# Reading the interface between a helical minibinder and a Flavobacteriaceae beta-barrel protein

An aspartate in a short loop rich in acids and glycines is the most distinctive residue of this site. It belongs to the target, an outer membrane protein beta-barrel domain-containing protein from Flavobacteriaceae. The binder is a 63-residue miniprotein with two helices. All structures and binding effects described here are computed, and none has been measured.

Target sequence: MSAQDSKGYVGVSIGAAIPQGDLADTAKTGLDLGLINAGYRFNETWGATVNWGATGHALEGTDDGSIGVGYFAVGPMISFGDFDFKPQYAFSSATIDSGGAELDVDMESAWIIGATYNYSLGDNWGLAANLDYFTFTVEDADDSESIMKFSVGVQYKF

Starting binder: SRRRRRSQVEIIFALIRLLKARREAAKENGDDDDDDEAVRRVDEENSEILREAIIEIEAEREA

That aspartate is target D63, in the loop running from L59 to G65. Binder helix 2 lies along this loop and the target stretch from I96 to D104, while helix 1 reaches target L23, T26, L59 and V138. Every edit is made in the binder, and each mutant is built on and compared with the current lead, the best design up to that point.

## 1. I57Y

I57Y ranks lower than the starting design. Binder I57, on helix 2, rests against L103 on a target strand, a simple pairing of aliphatic side chains. With tyrosine, the calculation cannot place the binder reliably. A long aromatic ring with a polar tip may fit poorly beside this leucine, and I57 stays.

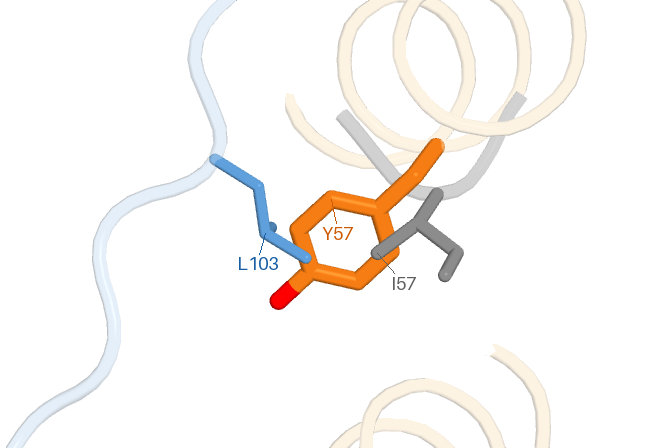
Close-up of I57Y near target L103, with the old side chain in gray, the new one in orange and the target's residues in blue. Here and below, any dashes link polar atoms that lie close in one sampled model; the text follows the consensus of the predictions, so the two can differ.

## 2. R4H

R4H is predicted to be neutral. The position lies in the binder's N-terminal loop, where neither arginine nor histidine keeps a lasting contact with the target. That probably explains why giving up a full positive charge matters so little. The current lead is unchanged.

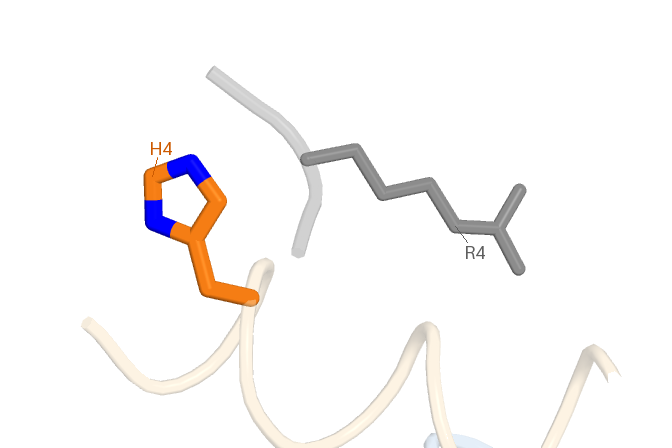
Close-up of R4H, with the old binder overlaid on the new pose and no target residue near enough to be drawn.

## 3. R5K

With R5K, predicted affinity stays about level. Binder R5, in the same loop, forms a salt bridge with target D140, whereas the shorter lysine only grazes that aspartate. Either the bridge contributes little or a nearby positive charge is enough. The edit is not kept.

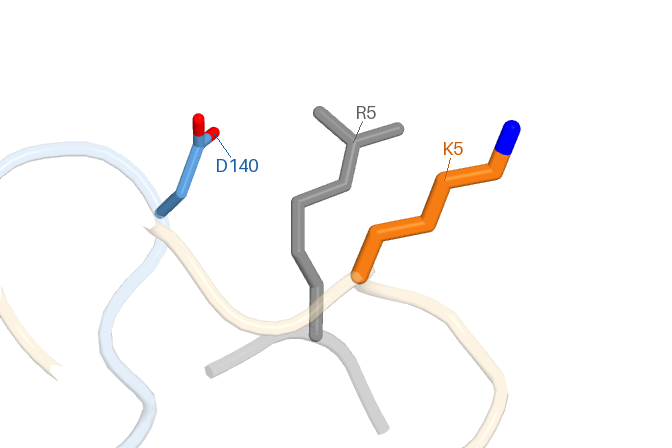
Close-up of R5K beside target D140.

## 4. R17P/L19E/R23I/L50F

R17P/L19E/R23I/L50F is strongly disfavored by the calculation. In the current lead, helix 1 sets R17 against target T26 and R23 against target G61, with L19 just brushing that glycine. L50, on helix 2, touches target S98. The mutant has no trustworthy bound arrangement.

Proline can disrupt a helix, glutamate adds negative charge beside an acidic loop, isoleucine lacks arginine's reach and phenylalanine needs more room than leucine. Any of these could contribute, and all are discarded.

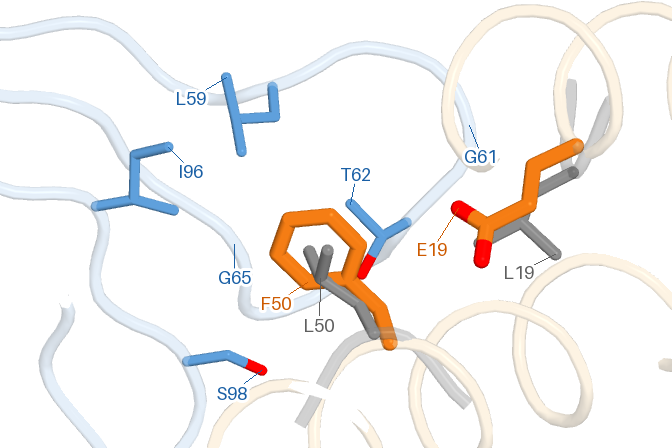
Close-up of L50F and L19E with target L59, G61, T62, G65, I96 and S98.

## 5. I57V

I57V leaves the ranking essentially unchanged. Valine is one carbon smaller than isoleucine and still meets target L103. Together with the tyrosine result, this suggests that a compact aliphatic side chain suits the position, with some latitude in length. The current lead retains I57.

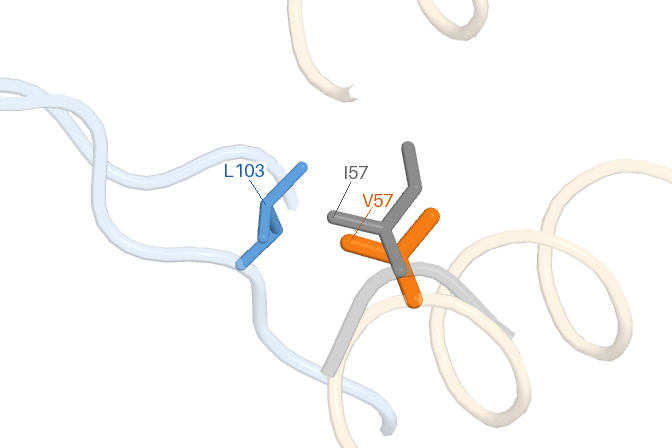
Close-up of I57V next to target L103.

## 6. I54M

The calculation neither favors nor disfavors I54M. Binder I54, on helix 2, nestles among target I96, A101, E102 and L103. Methionine keeps these neighbors and also reaches target D97, while binder R51 loses touch with target S98. This largely nonpolar patch appears to accept a flexible hydrophobic chain as readily as a branched one. The edit is not carried forward.

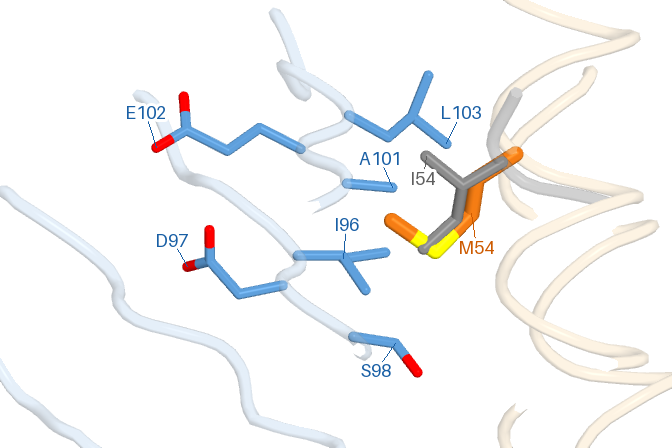
Close-up of I54M among target I96, D97, S98, A101, E102 and L103.

## 7. K20Y/S47T/I54H/I55L

Predicted affinity falls steeply with K20Y/S47T/I54H/I55L. Before the edits, binder K20 on helix 1 lies against target E60. On helix 2, S47 hydrogen-bonds to the backbone of target D63 and, through its own backbone, to target S98. I54 occupies its nonpolar patch and I55 touches target A101.

The mutant cannot be positioned with confidence. A polar histidine in the hydrophobic patch is one plausible cause, and an extra methyl group at position 47 is another. Their effects cannot be separated from those of the other edits, and none is kept.

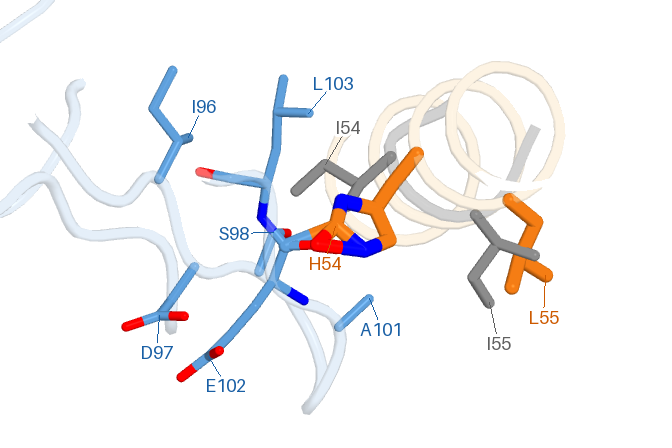
Close-up of I54H and I55L with target I96, D97, S98, A101, E102 and L103.

## 8. R5Y/E44M/R51L/R61K

R5Y/E44M/R51L/R61K is predicted to be deleterious. In the current lead, binder R5 pairs with target D140. Along helix 2, E44 sits near the like charge of target D63, R51 lies over target S98 and G99, and R61 hydrogen-bonds to the backbone of target D104.

No dependable pose emerges for the mutant. Removing E44 might ease repulsion, but replacing the arginines may cost more, since they supply reach, hydrogen bonds and positive charge against an acidic target. The starting design remains the current lead.

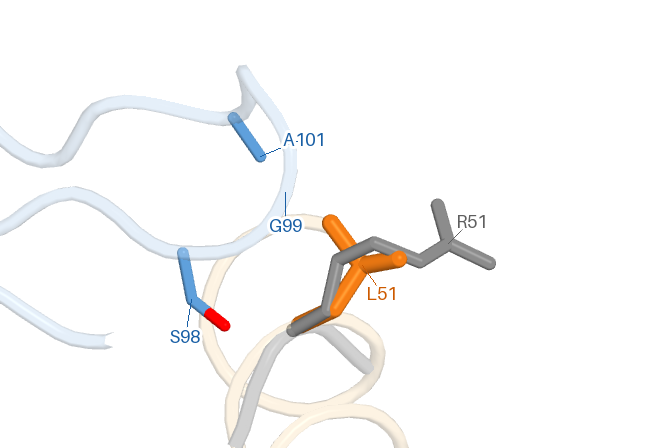
Close-up of R51L near target S98, G99 and A101.

## 9. D43E

Predicted affinity rises sharply with D43E. Binder D43, on helix 2, only skims target G61, T62 and D63, whereas glutamate settles against that whole stretch. Binder R23 also gains a salt bridge with target E60, although it comes near the positive charge of target K28.

Since the charge at position 43 is unchanged, the likely explanation is reach: an extra methylene lets the side chain lie along the loop. Glutamate also favors helices more than aspartate does, which may help. This mutant becomes the current lead.

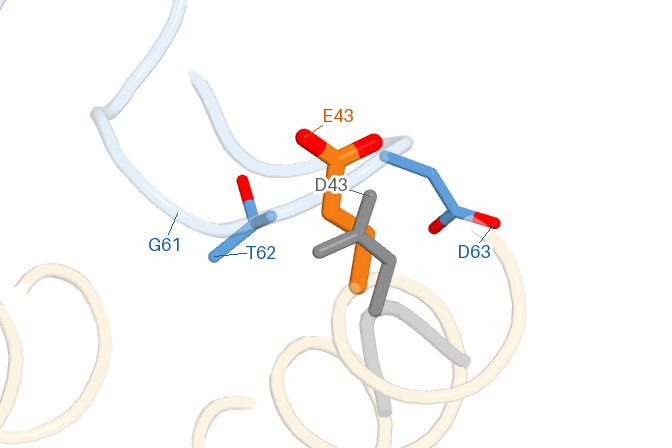
Close-up of D43E against target G61, T62 and D63.

## 10. L19I

L19I ranks far lower than the current lead. Binder L19, on helix 1, has only glancing contact with target G61 and T62, yet its isomer leaves the binder without a reliable placement. Such light contacts do not explain so large a loss. Branching close to the backbone may disturb the helix or its fit against its partner helix. L19 stays.

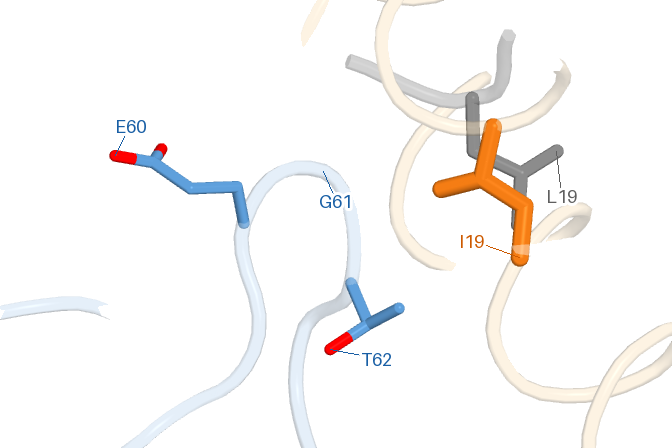
Close-up of L19I near target E60, G61 and T62.

## 11. S47F

S47F causes a large decrease in predicted affinity. In the current lead, binder S47 hydrogen-bonds to both the backbone and the side chains of target D63 and D64, and its own backbone bonds to target S98. Phenylalanine yields no credible pose. It has no hydroxyl to offer, and its ring is probably too large for this close, polar junction. The serine is retained.

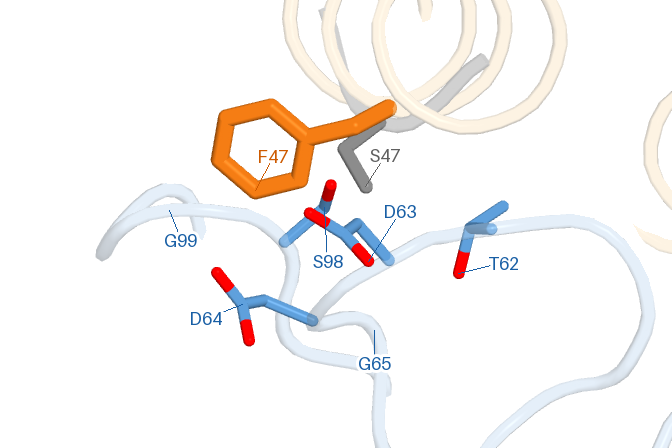
Close-up of S47F with target T62, D63, D64, G65, S98 and G99.

## 12. I55V

I55V makes no appreciable difference to predicted affinity. Shortening this helix 2 side chain reduces its contact with target A101 to a light touch. Elsewhere, binder F13 reaches target I96, binder E43 gains a backbone-to-backbone hydrogen bond with target D63, and binder E10 approaches the like charge of target D142. These shifts may offset one another, or the A101 contact may simply be peripheral. The current lead keeps I55.

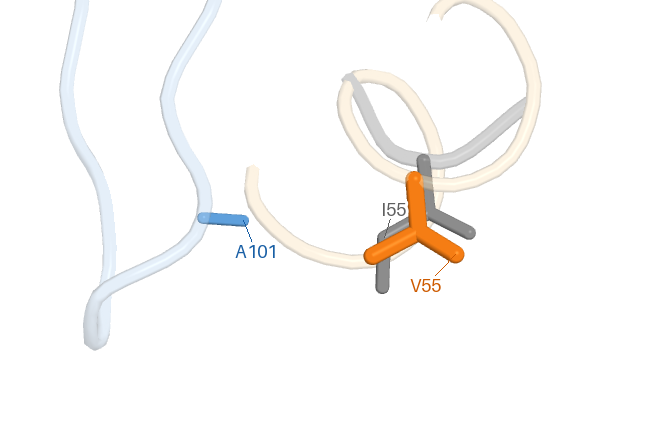
Close-up of I55V beside target A101.

## 13. R23Q/E43A/S47Q/I54V

The calculation heavily disfavors R23Q/E43A/S47Q/I54V. In the current lead, binder R23 bridges to target E60, E43 lines the target loop from G61 to D63, S47 bonds to target D63 and D64, and I54 fills the patch between target I96 and L103.

The mutant's placement is uncertain. It loses a charge at 23, reach at 43, compactness at 47 and hydrophobic bulk at 54, so the damage may be shared. None of these edits goes forward.

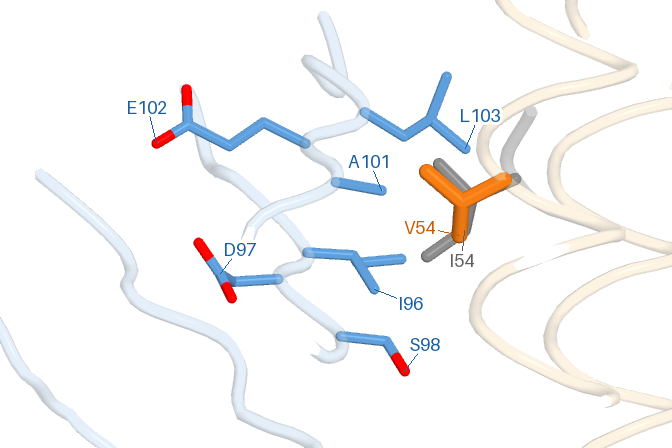
Close-up of I54V among target I96, D97, S98, A101, E102 and L103.

## 14. L50T

With L50T, predicted affinity drops substantially. Threonine still touches target S98, as leucine does. Binder E43 even gains a backbone hydrogen bond with target D63, binder E44 meets that same aspartate, and binder N46 reaches target T62.

The contacts do not account for the loss. Leucine may supply hydrophobic bulk and helix stability that a small, polar, beta-branched residue cannot. L50 stays.

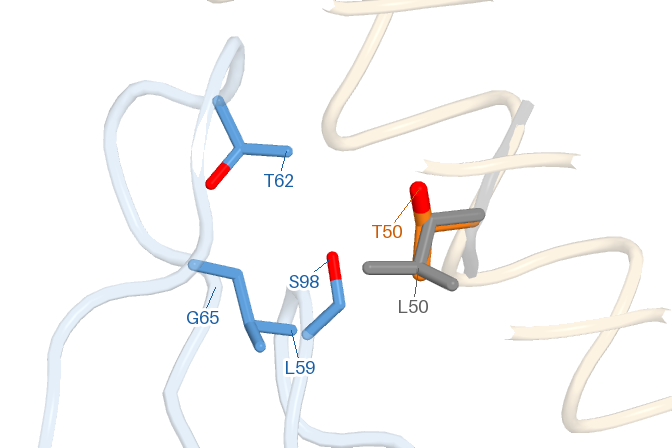
Close-up of L50T with target L59, T62, G65 and S98.

## 15. V9Y/F13M/K20R/A63Q

V9Y/F13M/K20R/A63Q ranks higher than the current lead. On helix 1, V9 touches target V105 and V138. Tyrosine keeps those contacts, extends to target I96 and E145, and hydrogen-bonds to E145, an arrangement that suits a nonpolar ring with a polar tip. At position 13, methionine retains phenylalanine's contact with target T26 but exchanges target I67 for I96. Binder I12 now reaches target I96 too.

R20 preserves lysine's contact with target E60 and adds a salt bridge and a hydrogen bond to the backbone at target D25. The binder's C-terminal residue 63 has no persistent target contact as either alanine or glutamine. Fuller hydrophobic coverage and the new polar bonds plausibly explain the gain, but no single edit can take the credit. All four enter the current lead.

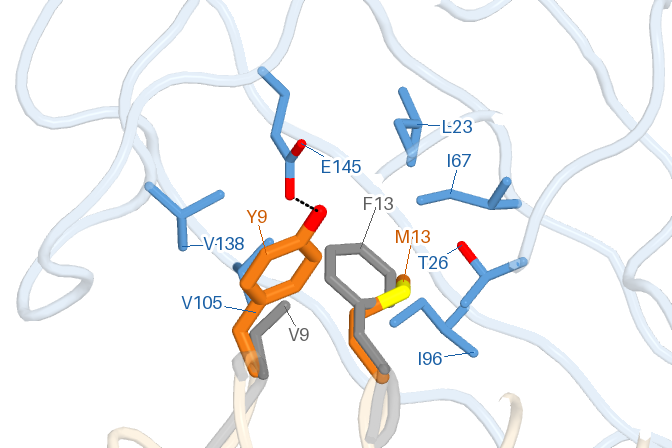
Close-up of V9Y and F13M with target L23, T26, I67, I96, V105, V138 and E145.

## 16. L19Q/E43N/E44R/S47N

Predicted affinity decreases with L19Q/E43N/E44R/S47N. Binder Q19 makes fuller contact with target G61 than leucine does. N43 touches and hydrogen-bonds to target D63, but lacks glutamate's contacts with target G61 and T62 and its backbone-to-backbone bond. R44 removes the like-charge pairing with target D63 without finding a stable partner.

Binder N47 still bonds to the backbone of target D63 and touches D64, but loses the rest of serine's hydrogen bonds. Elsewhere, binder L50 gains target T62 and binder I12 loses target L103. A looser hold on the acidic loop is a reasonable reading, though the edits are not tested separately. They are not kept.

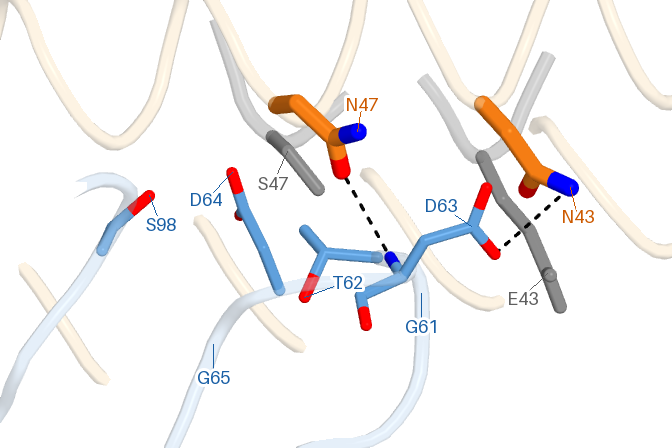
Close-up of S47N and E43N with target G61, T62, D63, D64, G65 and S98.

## The final design and what the target asks of a binder

The best design overall is mutant 15, which carries V9Y/F13M/K20R/D43E/A63Q relative to the start. It ranks far higher than the starting binder, and its interface is predicted with confidence.

Final binder: SRRRRRSQYEIIMALIRLLRARREAAKENGDDDDDDEAVRRVEEENSEILREAIIEIEAEREQ

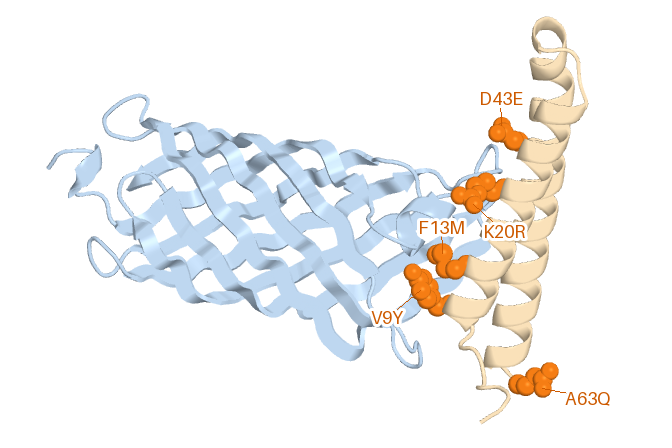
The whole final complex, with the target in pale blue, the binder in pale orange and the side chains that differ from the start as orange spheres.

At the target's acidic loop, the predictions favor side chains of the right length. Binder position 43 does much better with glutamate than aspartate, lying along target G61 to D63 despite the nearby negative charge. Position 47 suits a small hydrogen-bonding serine beside target D63 and D64. Leucine is favored over isoleucine at 19 and over threonine at 50, for reasons the contacts leave open.

Against the target's strands, the predictions favor hydrophobic side chains: isoleucine or methionine at binder position 54, and isoleucine or valine at 55 and 57. On helix 1, Y9, M13 and R20 are favored as a group, covering target I96 and bonding to target E145 and D25, while binder R23 pairs with target E60. The conservative edits at binder positions 4 and 5 make little predicted difference.

The clearest things to avoid, according to the calculation, are phenylalanine at binder position 47, tyrosine at 57, isoleucine at 19 and threonine at 50. Every combination that replaces S47 also ranks lower, which is a further, if less direct, reason to keep that serine.